A tyrosine lies exposed on a β-sheet of the target, a non-specific serine/threonine protein kinase from Streptosporangiales, beside a patch of small hydrophobic side chains. A 90-residue minibinder is modelled against this surface. All structures and binding effects here are predicted by computation, and none is measured.

Target sequence: MRQLGSGGQGSVYLAKGPNGESVAVKVLHGRLVGGPGQRERFLREAEMARRVRPFATARILDAGVVDDLVYIVTEYVPGPSLAKLVYEQGPRNGDSLTRLAIGTIAALKGIHAAGIVHRDFKPANVLLGPDGPRVIDFGVAGALDRMAMASADNLRGTLPYMSPEQISGERVGPASDIFSWASTMLYGATGRDAFEGGSLPQVHRMLVSHHPDLSVLPPALRGAVERCLAKDPRHRPTAAEVMMAITS

Starting binder: SKPEIYVEVDPDPSDDPNTRRVAIPFVIGNYTFEFESNAKILGTAPDGTLRLRVPVQIFGDPAPYYVEIDVPKSKIGKPIPVPPSELKKA

A model of the two together, with the target as the first chain:
Amino acid sequence: MRQLGSGGQGSVYLAKGPNGESVAVKVLHGRLVGGPGQRERFLREAEMARRVRPFATARILDAGVVDDLVYIVTEYVPGPSLAKLVYEQGPRNGDSLTRLAIGTIAALKGIHAAGIVHRDFKPANVLLGPDGPRVIDFGVAGALDRMAMASADNLRGTLPYMSPEQISGERVGPASDIFSWASTMLYGATGRDAFEGGSLPQVHRMLVSHHPDLSVLPPALRGAVERCLAKDPRHRPTAAEVMMAITS
Amino acid sequence: SKPEIYVEVDPDPSDDPNTRRVAIPFVIGNYTFEFESNAKILGTAPDGTLRLRVPVQIFGDPAPYYVEIDVPKSKIGKPIPVPPSELKKA
Repeated sequence: MRQLGSGGQGSVYLAKGPNGESVAVKVLHGRLVGGPGQRERFLREAEMARRVRPFATARILDAGVVDDLVYIVTEYVPGPSLAKLVYEQGPRNGDSLTRLAIGTIAALKGIHAAGIVHRDFKPANVLLGPDGPRVIDFGVAGALDRMAMASADNLRGTLPYMSPEQISGERVGPASDIFSWASTMLYGATGRDAFEGGSLPQVHRMLVSHHPDLSVLPPALRGAVERCLAKDPRHRPTAAEVMMAITS
Repeated sequence: SKPEIYVEVDPDPSDDPNTRRVAIPFVIGNYTFEFESNAKILGTAPDGTLRLRVPVQIFGDPAPYYVEIDVPKSKIGKPIPVPPSELKKA
């Protein structure tokens, strides 16, 4: 058994459950979650998330607090992240990219139908398993990861995939995930962050004002991705509308 | 206080003759973890006892820690308790 990845204050580990099953566990110090009342809210939110089984996700199986550690348990998805795969093997071709788009937008549709906003959709949170793409770290798992980032300077890889309203500290809803999804599709197509910058202010400026070149995308995706990248979240399509557009 | 630590030396040798794979198991709730560590072989006694420097990772502490232990041949592949007082900051 081994560590699946690490970042900031939180790490993801491969672990064995009580029946010997392989699971992924994210661990964080409890002081970043706050006091007993906040831990109780966390556990209630985790229980609600466990009841929901969004399609094409790594489901939340358990959550708890032991001593000063907070943990979340999810399904183990064998396979690389989209970030790793593209970094090692290069951009995805048109058919592969189109299948990725369909699988990931279907996952977001299911997440949003459950009343959850992912808030951290990015290439590293799309795993490429044997049954297609799986979206990870939504809901409470993503909330823990964001708390760890606020206490550590580990924002590289996350900032370029924020929505304009996220990086500006404005209200975040499902439309934020739609923007991040479109940015992730562009990463899949190009091997580069669409809103790349060498500093936090540069990335912020790119997110609020830059309009990336979409000509690299398959024609079936171009119009949908363009609408998803609207700077005003009110002008973005829903996950359901995106899925209809790319499958019709 | 720090949790009790066990180290378990992999029975199979590493490709690198100067290192040895070591598992460091933890339990959180009902879930069992193992950290894999590449220990440096500091020496081998005439009876085959290995002197190892084992890097140890502590949850949520980025500082590098290690422990130096003697591992007899009969303990290879078995859990060896390490008192928390023997952890050293690298």

That tyrosine is target Tyr13, and the binder's Phe33, Phe35 and Phe59 gather around it. Nearby, binder Thr32 pairs its backbone with target Lys16. Mutations always refer to the binder.

## Variant 1: position 33

Problem: What does isoleucine in place of Phe33 do in the binder's third strand?

Solution: It is predicted to be advantageous, and becomes the running best. Isoleucine keeps the ring's contacts with target Tyr13, Ala15 and Val25, giving up Val27. Its compact, β-branched shape may suit both the strand and the available space.

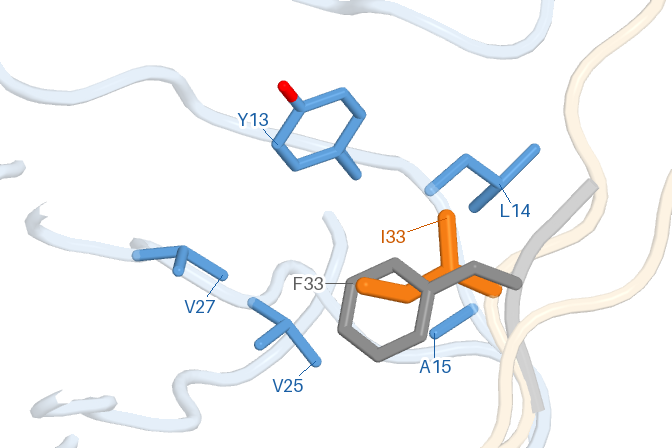
Isoleucine in place of Phe33 near target Tyr13, Ala15 and Val25, with the old side chain gray, the new orange and target residues blue. Each close-up shows one of several predicted models, with close polar atoms joined by dashes; some don't hold up in repeat predictions, and the text doesn't count them.

## Variant 2: position 29

Problem: Can a binder loop take tryptophan in place of Gly29?

Solution: The mutation is predicted to be damaging. Glycine only grazes target Val66 and Tyr71, and tryptophan cannot be placed reliably, so contacts offer no explanation. The loop may need glycine's smallness or flexibility.

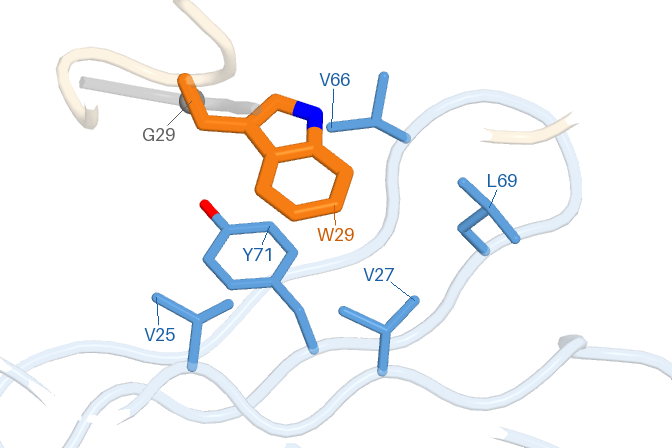
Tryptophan in place of Gly29, near target Val66 and Tyr71.

## Variant 3: position 31

Problem: How does the third strand fare with histidine in place of Tyr31?

Solution: The smaller ring is predicted to be damaging. It still meets target Gly17, Val23, Asp62 and Val73, but loses Pro18, Tyr71 and the hydrogen bond to Asp62, probably for lack of reach. Binder Ile28 also leaves target Val27.

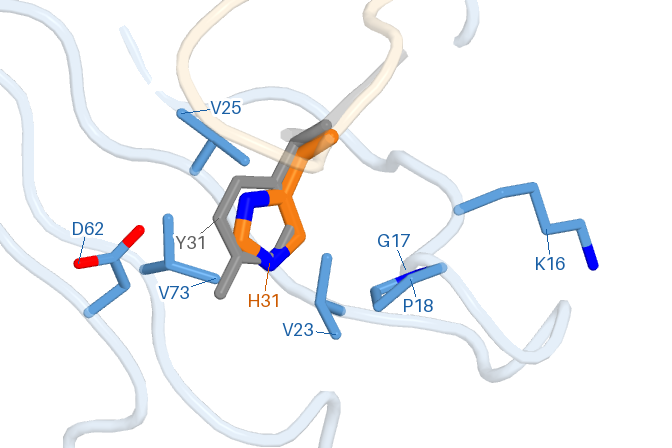
Histidine in place of Tyr31, near target Pro18, Val23 and Asp62.

## Variant 4: position 33

Problem: What follows from tryptophan in place of Ile33?

Solution: A damaging effect is predicted. Tryptophan retains target Tyr13 and Ala15 but trades Val25 for Met1. Its bulk seems to disturb its neighbours: binder Ile28 loses target Val27, and binder Phe35 loses target Tyr13.

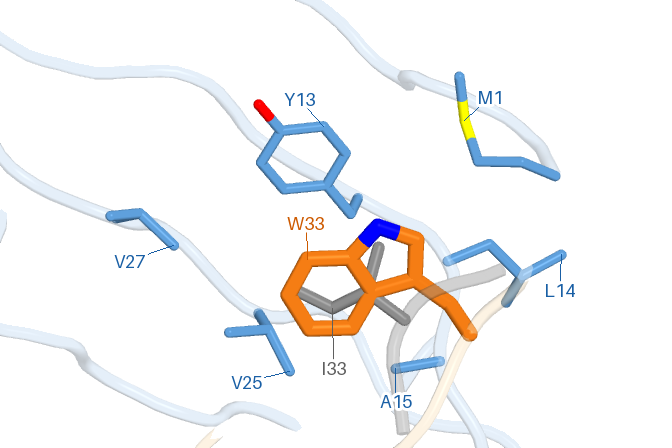
Tryptophan in place of Ile33, near target Met1, Tyr13 and Ala15.

## Variant 5: position 59

Problem: How does a loop respond to proline in place of Phe59?

Solution: Proline is predicted to be advantageous and is carried forward. It rests on target Val27 without phenylalanine's Tyr13 contact, while binder Gly60 gains a backbone hydrogen bond with target Gly30. Its rigid ring may set a useful loop shape.

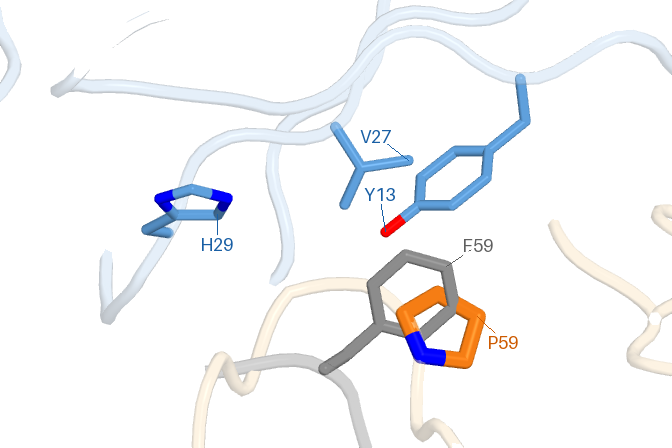
Proline in place of Phe59, near target Tyr13 and Val27.

## Variant 6: position 3

Problem: Does leucine in place of Pro3 matter, out in the amino-terminal loop?

Solution: Predicted to be advantageous, it joins the running best. Proline has no lasting contact, whereas leucine brushes target Val66, Asp67 and Leu69, perhaps adding some hydrophobic cover. Binder Gly60 switches its hydrogen bond from target Gly30 to Tyr13.

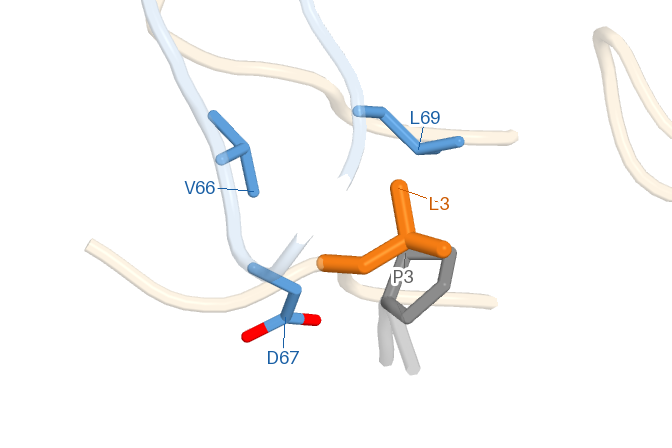
Leucine in place of Pro3 near target Val66, Asp67 and Leu69, with the old binder overlaid on the new pose.

## Variant 7: position 34

Problem: What happens when glutamine in place of Glu34 removes a charge from the third strand?

Solution: It is predicted to be tolerated, leaving the running best unchanged. A salt bridge with target Arg2 gives way to a backbone hydrogen bond with target Met1, plausibly an even trade.

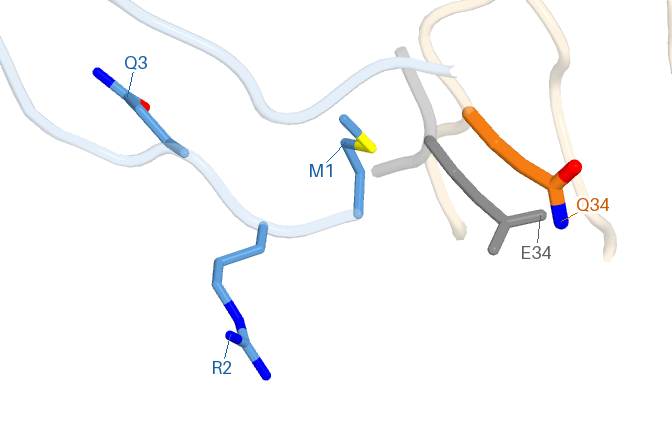
Glutamine in place of Glu34, near target Met1 and Arg2.

## Variant 8: position 29

Problem: What about proline in place of Gly29?

Solution: This is predicted to be severely damaging. Proline presses on target Tyr71, which glycine only skims, and the binder shifts. Its Phe26 and Ile28 gain contacts, but its Asn30 loses target Pro18, and its Tyr31 loses target Tyr71 and the Asp62 hydrogen bond. Proline probably forbids the backbone shape this loop needs.

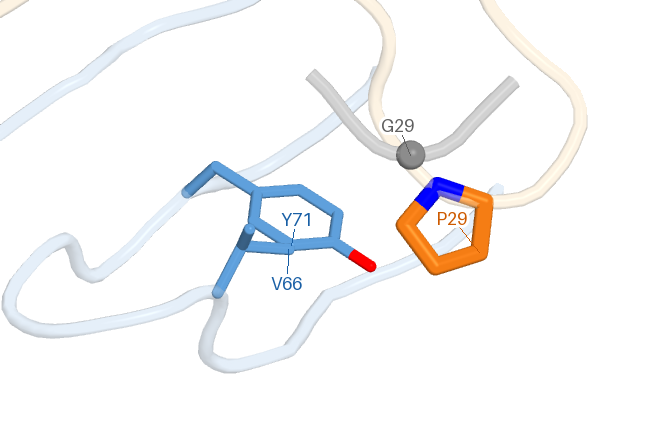
Proline in place of Gly29, near target Val66 and Tyr71.

## Variant 9: positions 3 and 35

Problem: How does tyrosine in place of Leu3 combine with leucine in place of Phe35?

Solution: The pair is predicted to be advantageous, and both are kept. Tyrosine settles against target Leu69, firming up a faint contact, while third-strand Leu35 preserves packing with target Tyr13. Binder Ser1 gains a backbone hydrogen bond with target Asp67, as binder Gly60 loses its bond to target Tyr13. Neither mutation can be credited alone.

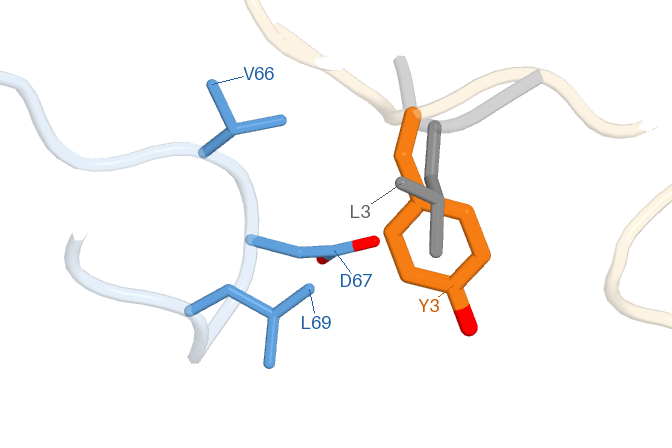
Tyrosine in place of Leu3, near target Asp67 and Leu69.

## Variant 10: position 3

Problem: What does a positive charge bring, with arginine in place of Tyr3?

Solution: Arginine is predicted to be damaging. It forms a salt bridge with target Asp67, but the packing against target Leu69 and binder Ser1's backbone bond both disappear. An exposed ion pair may be poor compensation, even with binder Ile28 regaining target Val27.

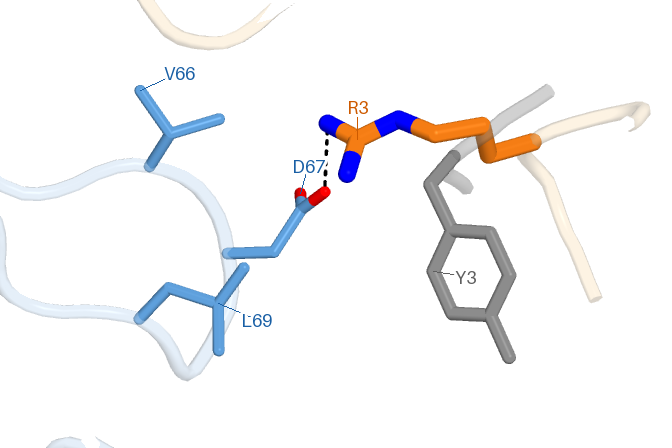
Arginine in place of Tyr3 near target Asp67 and Leu69, with the old binder overlaid on the new pose.

## Variant 11: positions 3 and 24

Problem: What comes of leucine in place of Tyr3 with threonine in place of Ile24?

Solution: Together they are predicted to be damaging. Position 3 loses target Leu69, and binder Ser1 exchanges its backbone pairing with target Asp67 for another hydrogen bond to it. Position 24, in the second strand, makes no stable target contact either way. Threonine might weaken the binder's fold, but its effect is not isolated.

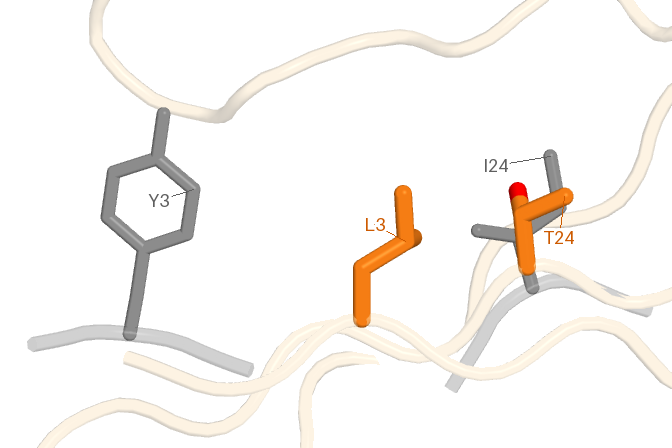
Leucine in place of Tyr3 and threonine in place of Ile24, with the old binder overlaid on the new pose.

## Variant 12: positions 3 and 75

Problem: And if leucine in place of Tyr3 accompanies arginine in place of Lys75?

Solution: The combination is predicted to be tolerated, and the running best stands. Leucine keeps target Leu69 and hydrogen-bonds through its backbone to Asp67, while loop position 75 stays off the interface. Gains, including a salt bridge from binder Asp61 to target Arg31, may offset losing binder Ser1's backbone bond and Ile28's contact with target Leu69.

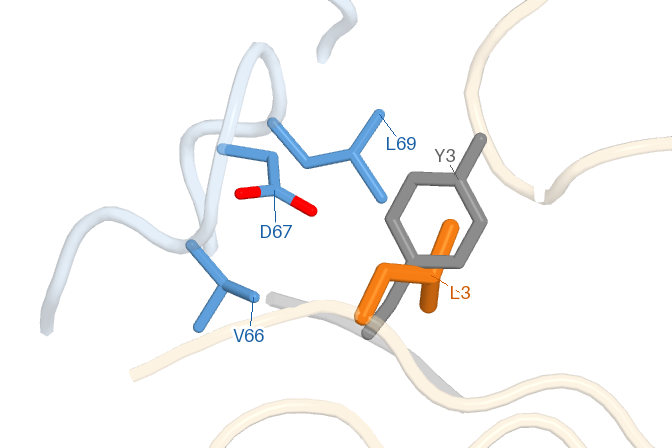
Leucine in place of Tyr3, near target Asp67 and Leu69.

## Variant 13: positions 1 and 3

Problem: How does the terminus take glutamine in place of Ser1 and isoleucine in place of Tyr3?

Solution: These are predicted to be tolerated, but are not carried forward. Glutamine lacks serine's backbone bond with target Asp67. Isoleucine bonds to that residue through its own backbone and lies against target Val66 and Leu69, so the attachment seems simply to move along the chain.

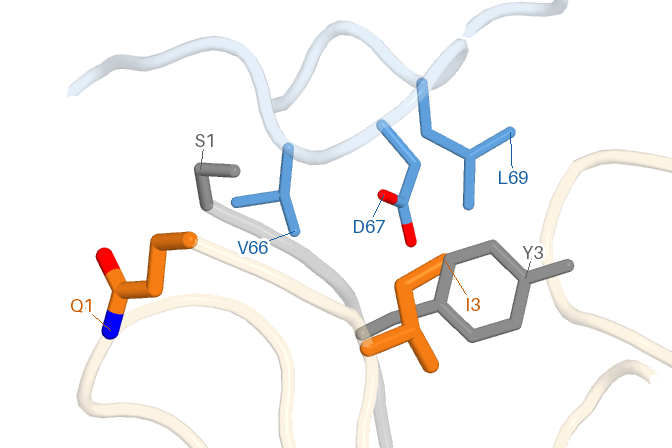
Glutamine in place of Ser1 and isoleucine in place of Tyr3, near target Val66, Asp67 and Leu69.

## Variant 14: positions 29 and 32

Problem: What results from tryptophan in place of Gly29 plus isoleucine in place of Thr32?

Solution: A severely damaging effect is predicted. Position 32 keeps its backbone pairing with target Lys16, and tryptophan merely grazes target Asp62 and Tyr71. Binder Ser1, Ile28 and Tyr31 lose their hold on target Asp67, Leu69 and Tyr71, respectively. Variant 2 implicates tryptophan, though isoleucine may contribute.

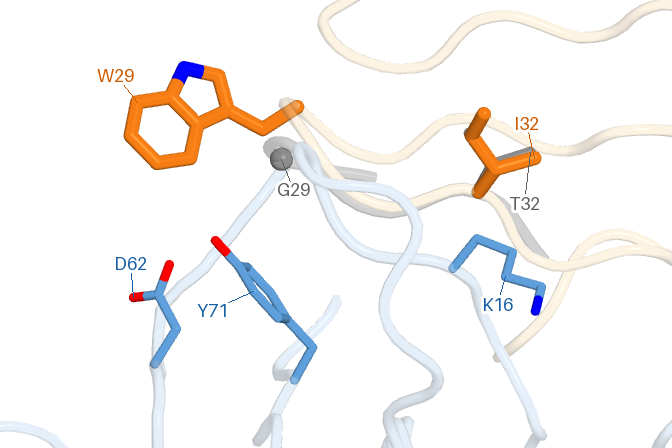
Tryptophan in place of Gly29 and isoleucine in place of Thr32, near target Lys16, Asp62 and Tyr71.

## Variant 15: position 59

Problem: In the present background, what does phenylalanine in place of Pro59 do?

Solution: The reversal is predicted to be damaging. Phenylalanine touches target Tyr13 and Val27, as proline now does, and adds Leu69. Contacts therefore do not explain the result, which again suggests a role for loop shape.

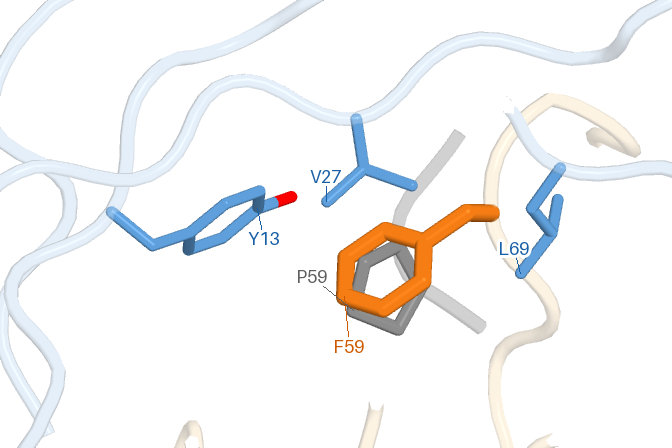
Phenylalanine in place of Pro59, near target Tyr13, Val27 and Leu69.

## Variant 16: position 33

Problem: How does threonine in place of Ile33 compare, given that both are β-branched?

Solution: It is predicted to be severely damaging. Threonine keeps target Tyr13, swaps Val25 for Ala15 and hydrogen-bonds to the Leu14 backbone. Binder Ile28 and Tyr31 pick up target Val25, but binder Ser1, Tyr3 and Ile28 lose target Asp67, Leu69 and Val66, respectively. A hydroxyl probably suits this hydrophobic patch poorly.

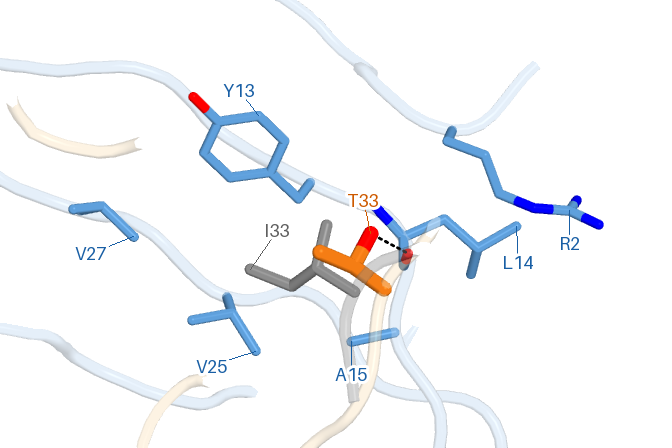
Threonine in place of Ile33, near target Tyr13, Leu14 and Val25.

## What the target wants

The overall best is variant 9, predicted to be far better than the start, with a confidently modelled interface. It carries Tyr3, Ile33, Leu35 and Pro59.

Final binder: SKYEIYVEVDPDPSDDPNTRRVAIPFVIGNYTIELESNAKILGTAPDGTLRLRVPVQIPGDPAPYYVEIDVPKSKIGKPIPVPPSELKKA

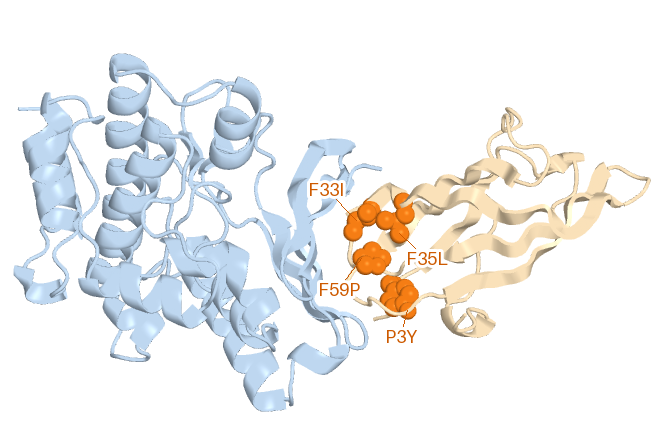
The final complex, with the target pale blue, the binder pale orange and side chains that differ from the start as orange spheres.

The predictions favor a binder strand that pairs its backbone with target Lys16 and Met1 and lays hydrophobic side chains across the sheet. Tyrosine suits position 31, spanning target Pro18 and Tyr71 while bonding to Asp62. Position 33 prefers compact, nonpolar isoleucine against target Tyr13 and Val25. Binder Leu35 and Pro59 also flank that tyrosine, and binder Ile28 covers target Val66, Leu69 and Tyr71.

Around this core, they favor glycine at 29, proline at 59, and an aromatic or aliphatic residue at 3, with a nearby backbone bond to target Asp67. They disfavor tryptophan or proline at 29, histidine at 31, great bulk or polarity at 33, and arginine at 3.